# Fitting an antibody to the surface of a HicB antitoxin

The surface this antibody covers spans strands bearing aromatic and charged side chains, loops rich in aspartate, and a helix with both polar and hydrophobic patches. It belongs to a HicB family antitoxin from an Acidobacteriota toxin-antitoxin system, and the sequence may represent just one domain. Nothing here is measured: every structure and every effect on binding is a prediction.

Target sequence: MEYKGFNAKVEYSADDEVFWGRLLGVDDIVTFEGKSVRELKRSMKDSVEFYLDICSRAGQEPRKKFSGKLLLRLTPELHAEIAKAAEASGQSINEWSKRVFQQAVKG

Starting antibody variable domains: VH: QVQLVQSGAEVKKPGASVKVSCKASGYISLLLDIHWVRQAPGQGLEWMGRIAPLYGRIKYAPRLQDRVTMTRDTSTSTVYMELSSLRSEDTAVYYCASRWKGEVYWGQGTTVTVSS VL: DVVMTQSPLSLPVTLGQPASISCKSSQSIVDSFGFTDLNWFQQRPGQSPRRLIYQVSNRAPGVPDRFSGSGSGTDFTLKISRVEAEDVGVYYCLQVSHFRMLFGQGTRLEIK

Backbone model:
Amino acid sequence: MEYKGFNAKVEYSADDEVFWGRLLGVDDIVTFEGKSVRELKRSMKDSVEFYLDICSRAGQEPRKKFSGKLLLRLTPELHAEIAKAAEASGQSINEWSKRVFQQAVKG
Amino acid sequence: QVQLVQSGAEVKKPGASVKVSCKASGYISLLLDIHWVRQAPGQGLEWMGRIAPLYGRIKYAPRLQDRVTMTRDTSTSTVYMELSSLRSEDTAVYYCASRWKGEVYWGQGTTVTVSS
Amino acid sequence: DVVMTQSPLSLPVTLGQPASISCKSSQSIVDSFGFTDLNWFQQRPGQSPRRLIYQVSNRAPGVPDRFSGSGSGTDFTLKISRVEAEDVGVYYCLQVSHFRMLFGQGTRLEIK
Repeated sequence: MEYKGFNAKVEYSADDEVFWGRLLGVDDIVTFEGKSVRELKRSMKDSVEFYLDICSRAGQEPRKKFSGKLLLRLTPELHAEIAKAAEASGQSINEWSKRVFQQAVKG
Repeated sequence: QVQLVQSGAEVKKPGASVKVSCKASGYISLLLDIHWVRQAPGQGLEWMGRIAPLYGRIKYAPRLQDRVTMTRDTSTSTVYMELSSLRSEDTAVYYCASRWKGEVYWGQGTTVTVSS
Repeated sequence: DVVMTQSPLSLPVTLGQPASISCKSSQSIVDSFGFTDLNWFQQRPGQSPRRLIYQVSNRAPGVPDRFSGSGSGTDFTLKISRVEAEDVGVYYCLQVSHFRMLFGQGTRLEIK
């Protein structure tokens, strides 16, 4: 499910006899529910609108922010292999790793 | 930060009702799920029910569903829990609690004493 | 129904020694989003619950680093590396979901 560029993952709870969902890509926990697909979609829309309003009033960015910096903990063996591959390609470890990550994300 | 402020202590007779309030901080209260939890003297914690975010759909613990009523006043950011037909075993500290940013926040507790 | 079971229920500890508390769920509490909202709380006599650990392993603000949480799936652990006199109280694990809170029975930590 999507609304205004927000995605949600949705489940049916048999024990509670209701559909429910959670917003993805936000730092806060924002959940919603509905007994039908129509109610669930409306609940999502209203949850997103209310969350955006809260963020606006608080001066908070509603979507997760990423610094672009990523720290990885690797085995010494893997670290050496990456360094070798980067050198062979004429790239820094950072440049080599970014290319590999870009390819993996695009699948 | 979430702050949950509850109403003061109550002393009640058997058969009466008690209504406890929980005021959530600020405008974010509509995104908060509010749970009610009680603790009898020397006992563990018992979940009583919760009000869902936004539209406030309510789930009651099956053991209590015949005697508990929960309501929300969105204009005051306040949730209420009312327990009717009180018995001596309902003597407990009653807490409201909510999850925000992965953490669980607790009200200060409301002591309800049921005695003849 | 998911049940949260703590062990031990009573934990006498010598000052300065480590303590470990187990919390087990009757089935996996990892949600379909990949999150595990397993919390630990301390309750001192006559006080409301104090946050310790959230989402398995994150210390709440102001919690000393001698407290740590770990685990996955159904098995979770709270550790205190060196018990201090102020650590006396009852410790609870708590699973939080969209629908409800589920509590362990509590573990009473006492100084020998």

Antibody residues are marked heavy or light and numbered sequentially along each chain, not by an antibody numbering scheme. Each design is built on and compared with the working design, the best so far, which begins as the starting antibody. Edits carry forward only when a design improves on it.

## Design 1

Q: What does heavy Y27D + light F35V + light F99A do?

A: It is predicted to impair binding. Heavy Y27 rests against target I54 and R57, while light F99 covers target S13, D16, V18 and W20. Their smaller replacements only graze the surface, and light position 35 stays marginal. Lost aromatic packing is a plausible cause, though the edits are not separated.

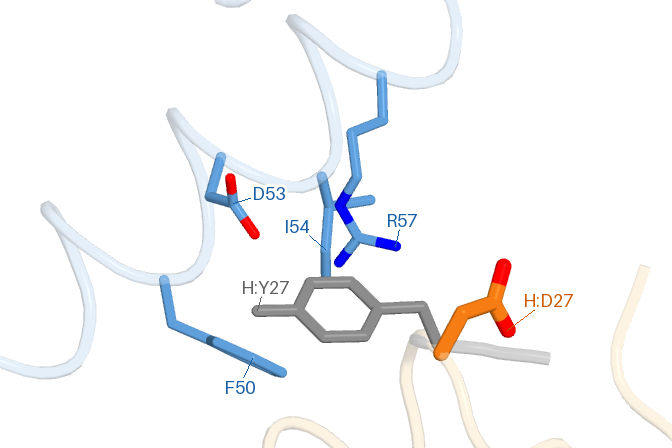
Heavy Y27D near target F50, I54 and R57, with the old side chain gray, the new one orange and target residues blue. Dashes in these pictures mark polar contacts in a single prediction; only those that persist from model to model count as bonds in the text.

## Design 2

Q: How does heavy I28N + heavy L30G + light F35E fare?

A: It is expected to be a stronger binder and becomes the working design. The edited residues explain little: glycine gives up heavy L30's packing against target F50, while heavy N28 and light E35 only skim target I54 and R22. Nearby, heavy Y27 gains contact with target D28, so the heavy loop may settle more favorably.

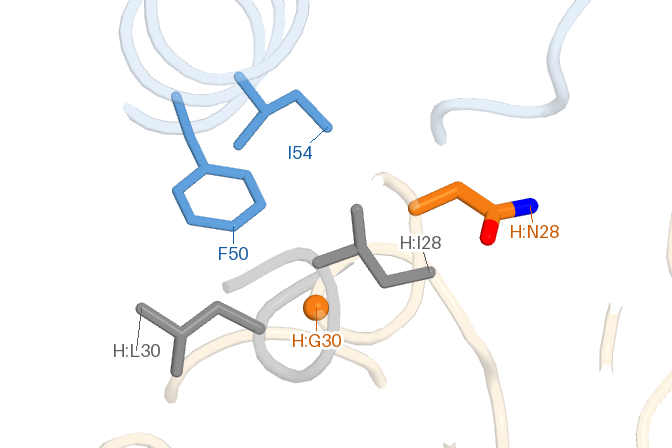
Heavy I28N + heavy L30G beside target F50 and I54.

## Design 3

Q: What happens when heavy R50K exchanges one positive side chain for another?

A: Predicted binding is about the same, and the edit is not kept. Arginine forms a salt bridge with target E33, which the shorter lysine scarcely reaches. Gains elsewhere, including a hydrogen bond from heavy Y55 to target D46, may offset the loss.

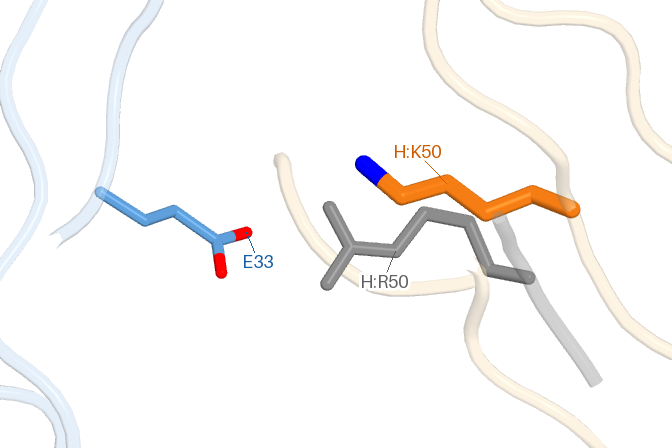
Heavy R50K beside target E33.

## Design 4

Q: What follows from heavy L31D + heavy R57K + light D31E?

A: This design is far less likely to bind, by the model. Heavy L31 nestles among target V30, F50, Y51 and I54, whereas aspartate only brushes F50. A charged group is costly to strip of water and probably suits this hydrophobic patch poorly. Heavy K57 also lacks the arginine's salt bridge to target E39, although light E31 gains one to target R22.

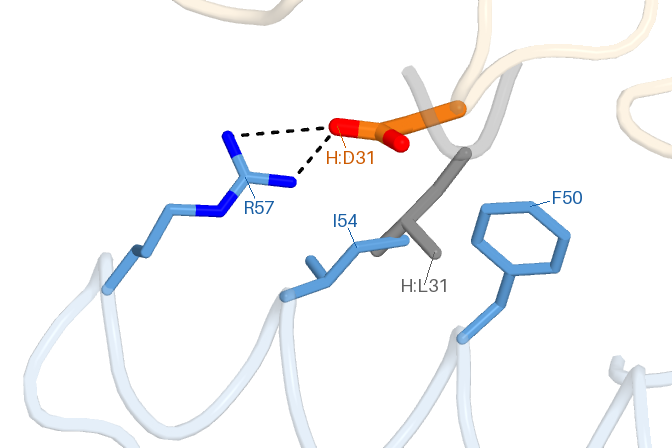
Heavy L31D near target F50, I54 and R57, with the old binder laid onto the new pose.

## Design 5

Q: What about heavy L31G on its own?

A: It is expected to be a weaker binder. Removing the side chain gives up the packing against target V30, F50, Y51 and I54, and heavy Y27 loses its hydrogen bond to target D28. This single edit isolates the leucine's value, which probably lies in filling the patch and steadying its own loop.

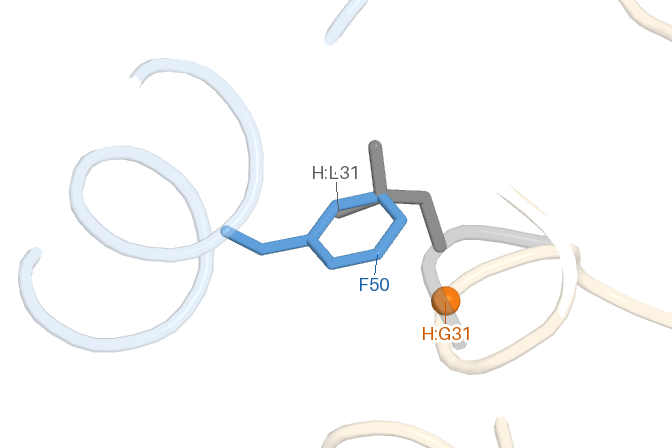
Heavy L31G near target F50, with the old binder superimposed on the new pose.

## Design 6

Q: Where does heavy Y27T + heavy N28G + heavy R57D lead?

A: The combination is predicted to impair binding. Threonine does not reproduce heavy Y27's hydrogen bond to target D28 or its packing against target D28, A58 and Q60. Heavy D57 loses the salt bridge to target E39 and puts a negative charge beside target E33. Either change could hurt, while heavy N28 has little contact to lose.

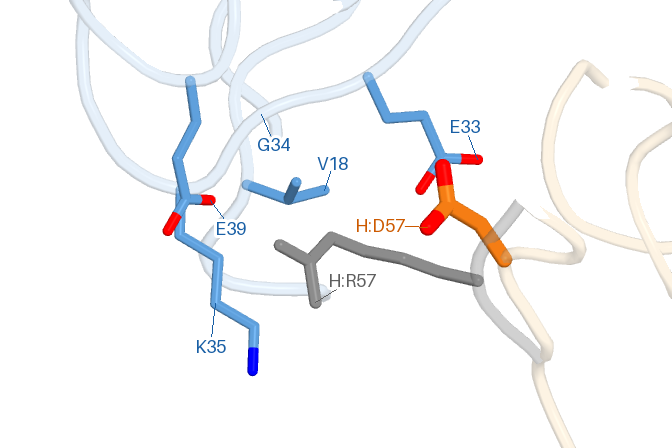
Heavy R57D near target E33, K35 and E39.

## Design 7

Q: How does heavy L54S + heavy W100Y + light H98Y compare?

A: By the model, it is less likely to bind. Serine surrenders heavy L54's packing against target S47 and F50, and heavy Y100 retains little of the tryptophan's contact with target D28 and I29. Light Y98 preserves the histidine's contacts with target W20, T31 and E33, including the hydrogen bond. Uncovering the helix may contribute, but no edit is isolated.

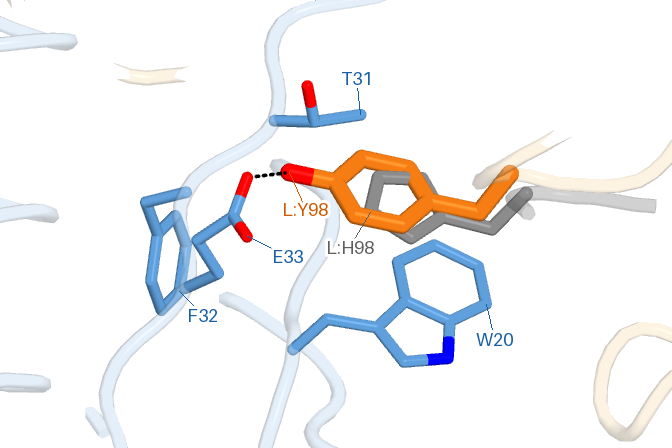
Light H98Y among target W20, T31 and E33.

## Design 8

Q: What is the effect of heavy G30N + heavy D33L + light F33R?

A: The expected result is a weaker binder. Light R33 still lies against target K9, as the phenylalanine does, but brings positive charge close to target K9 and R22. That repulsion may outweigh heavy N30's new packing against target F50. Heavy D33L removes only a glancing contact with target T31.

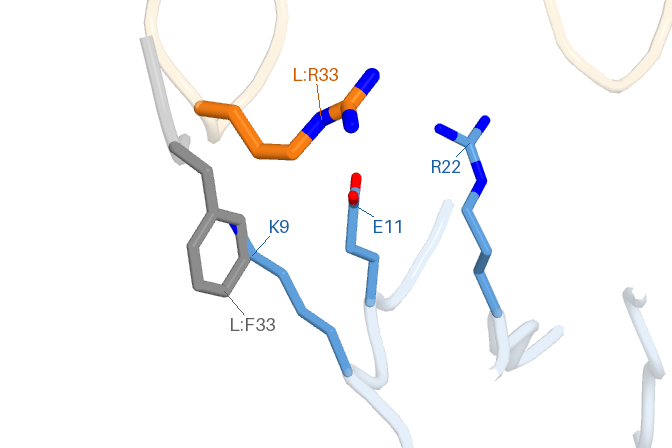
Light F33R near target K9, E11 and R22.

## Design 9

Q: What comes of heavy L31K + heavy D33E + light F33W?

A: It is predicted to impair binding severely, and the antibody shifts on the target. Of the leucine's hydrophobic partners, heavy K31 keeps only target F50. Light W33 spreads beyond target K9 onto E11, W20 and R22, while heavy position 33 remains peripheral. Broader aromatic contact apparently cannot make up for disturbing the hydrophobic patch.

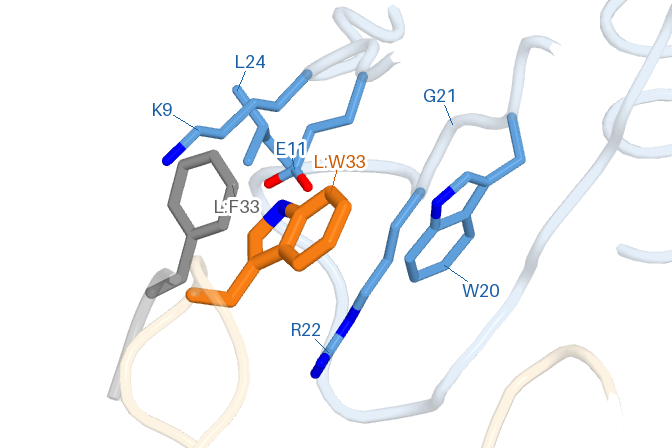
Light F33W near target K9, E11, W20 and R22, with the old binder laid onto the new pose.

## Design 10

Q: Heavy N28I + heavy G30L + light F33L restores two starting residues and replaces a ring; what results?

A: The model rates it less likely to bind. Heavy I28 and L30 gain packing against target D28 and I54 respectively, and light L33 keeps contact with target K9. These local contacts do not explain the decline, though elsewhere heavy R57 loses its salt bridge to target E39.

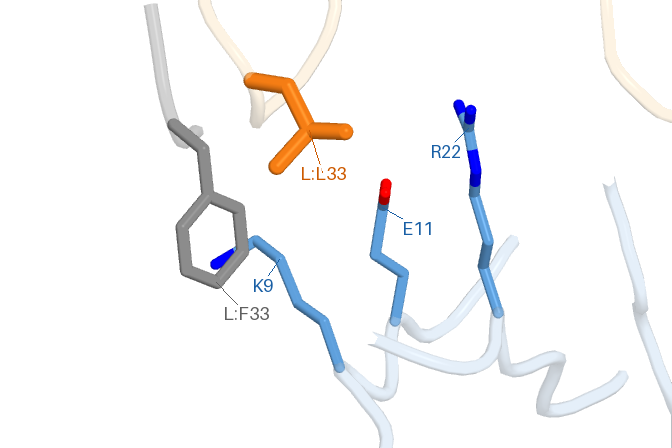
Light F33L beside target K9, E11 and R22.

## Design 11

Q: How does heavy Y27I + heavy R57A + heavy K59D turn out?

A: It is expected to be a much weaker binder. Isoleucine loses heavy Y27's hold on target D28, A58 and Q60, and alanine removes heavy R57's salt bridge to target E39. Heavy K59D replaces a salt bridge to target D16 with a negative charge near target D16 and E33. Lost contact and repulsion probably add together.

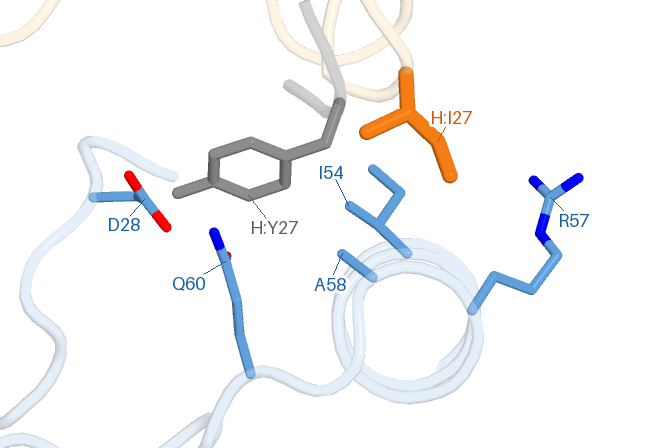
Heavy Y27I near target D28, I54, A58 and Q60.

## Design 12

Q: What does heavy P53I do alone?

A: It leaves predicted binding essentially unchanged and is not carried forward. The proline only grazes target T31, and isoleucine finds no consistent partner. The position seems tolerant, perhaps because it contributes so little to the interface.

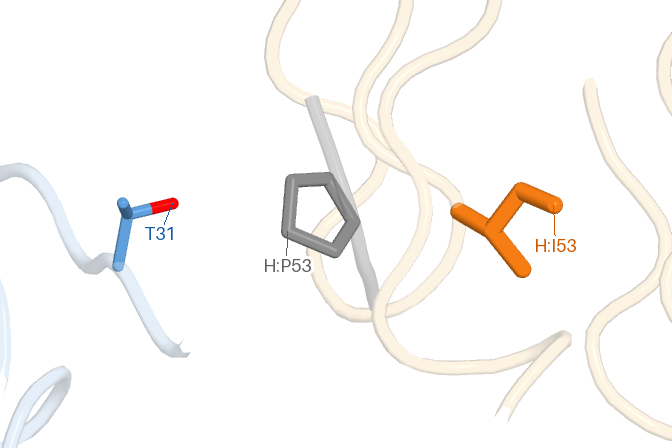
Heavy P53I near target T31.

## Design 13

Q: What happens with heavy G30L + light H98P + light R100T?

A: These edits are predicted to impair binding. Light P98 still touches target W20 but loses the histidine's packing against target T31 and E33 and its hydrogen bond to the latter. Light T100 gives up the arginine's salt bridge to target D16. Losing these partners for the target's acids likely outweighs heavy L30's added contact with target F50.

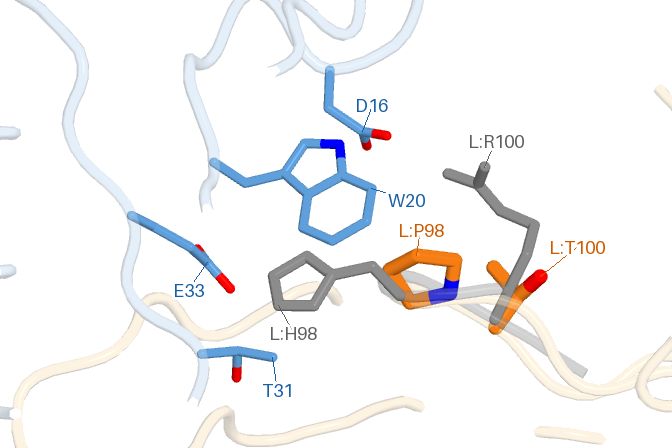
Light H98P + light R100T near target D16, W20, T31 and E33.

## Design 14

Q: How does heavy P53L + heavy Y55Q + heavy R57H fare?

A: It is more likely to bind, by the model, and becomes the working design. Where heavy Y55 has no consistent contact, the flexible glutamine hydrogen-bonds to the side chains of target S43 and S47 and to the backbone of S43. Heavy H57 stays against target E33, shedding both the arginine's salt bridge to target E39 and its closeness to positive target K35. Heavy L53 has no steady partner. The new hydrogen bonds are a reasonable explanation, but credit belongs to the set.

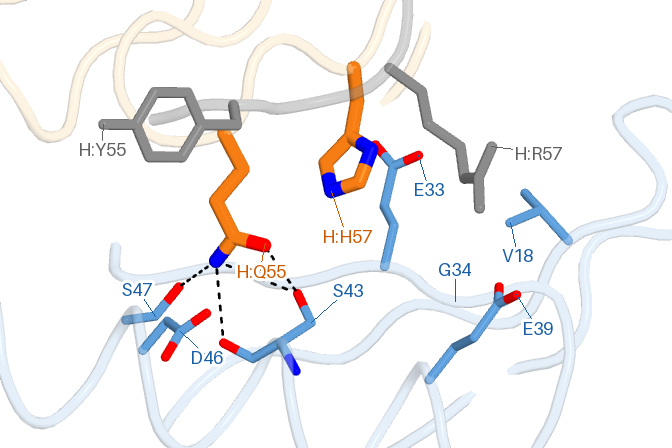
Heavy R57H + heavy Y55Q near target E33, E39, S43 and S47.

## Design 15

Q: What does heavy L31F + heavy Q55D + light F99M bring?

A: A much weaker binder is expected. Heavy F31 only skims the patch that leucine fills, suggesting that shape matters there as well as hydrophobicity. The shorter heavy D55 loses the hydrogen bonds to target S43 and S47. Light M99 contacts target D16 and E33 but abandons the ring's packing against target S13, V18 and W20.

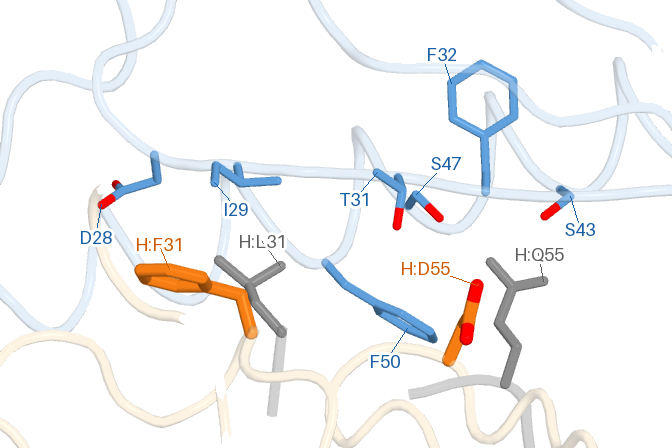
Heavy L31F + heavy Q55D near target I29, S43, S47 and F50.

## Design 16

Q: What is the effect of heavy W100S by itself?

A: It is predicted to improve binding and joins the working design. Tryptophan lies against target D28 and I29, whereas serine makes no lasting contact. Meanwhile heavy K101 comes to rest on target D28, and light S32 gains a backbone hydrogen bond to target K9. Removing the bulky ring may let other residues seat better.

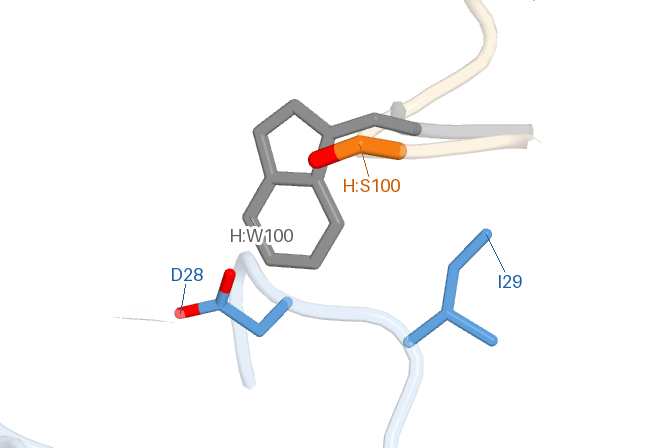
Heavy W100S beside target D28 and I29.

## Design 17

Q: What happens when light S32T adds a methyl group?

A: The design is about as likely to bind, by the model, so serine stays. Threonine keeps the backbone hydrogen bond to target K9 and the hydrogen bond to target E11, while its packing moves from K9 to E11. The shared hydroxyl probably lets either residue serve.

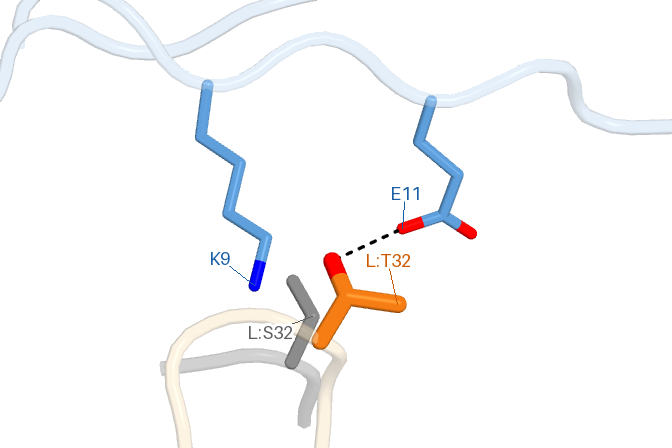
Light S32T beside target K9 and E11.

## The resulting antibody

Design 16 is the best overall and is expected to be a much stronger binder than the start. It carries heavy I28N + L30G + P53L + Y55Q + R57H + W100S, together with light F35E.

Final sequences: VH: QVQLVQSGAEVKKPGASVKVSCKASGYNSGLLDIHWVRQAPGQGLEWMGRIALLQGHIKYAPRLQDRVTMTRDTSTSTVYMELSSLRSEDTAVYYCASRSKGEVYWGQGTTVTVSS VL: DVVMTQSPLSLPVTLGQPASISCKSSQSIVDSFGETDLNWFQQRPGQSPRRLIYQVSNRAPGVPDRFSGSGSGTDFTLKISRVEAEDVGVYYCLQVSHFRMLFGQGTRLEIK

Its interface is modelled with confidence. Some early edits now make definite contacts: heavy N28 hydrogen-bonds to target D28, and light E35 forms a salt bridge with target R22.

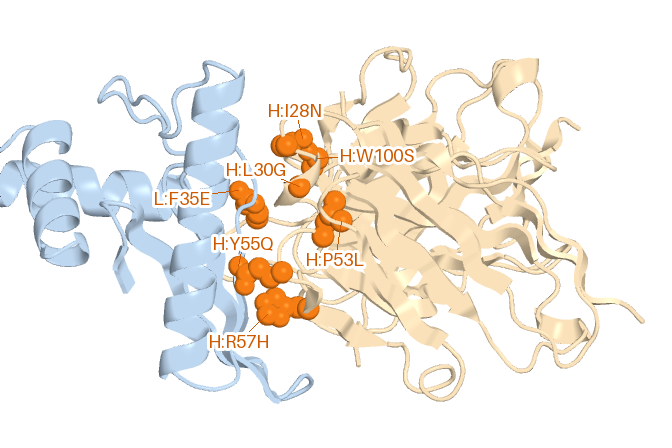
The whole final complex, with the target pale blue, the binder pale orange and side chains that differ from the start as orange spheres.

## What this target wants

The predictions most clearly favor leucine at heavy position 31, against target V30, F50, Y51 and I54. Every design replacing it fares worse, including the single edit to glycine. Combined edits also support aromatic rings at heavy Y27, between target D28 and the helix, and at light F99, over target V18 and W20.

Around these, the predictions favor matched polar partners: heavy Q55 for target S43 and S47, light H98 for target E33, a hydroxyl at light position 32 for target E11, and positive heavy K59 and light R100 for target D16. Most of this evidence comes from grouped edits. At heavy position 100, a single edit favors small serine over tryptophan despite the lost contact.

The predictions argue against charge or a bulky ring at heavy position 31, acids at heavy positions 57 and 59 facing target E33 and D16, and positive charge at light position 33 beside target K9 and R22.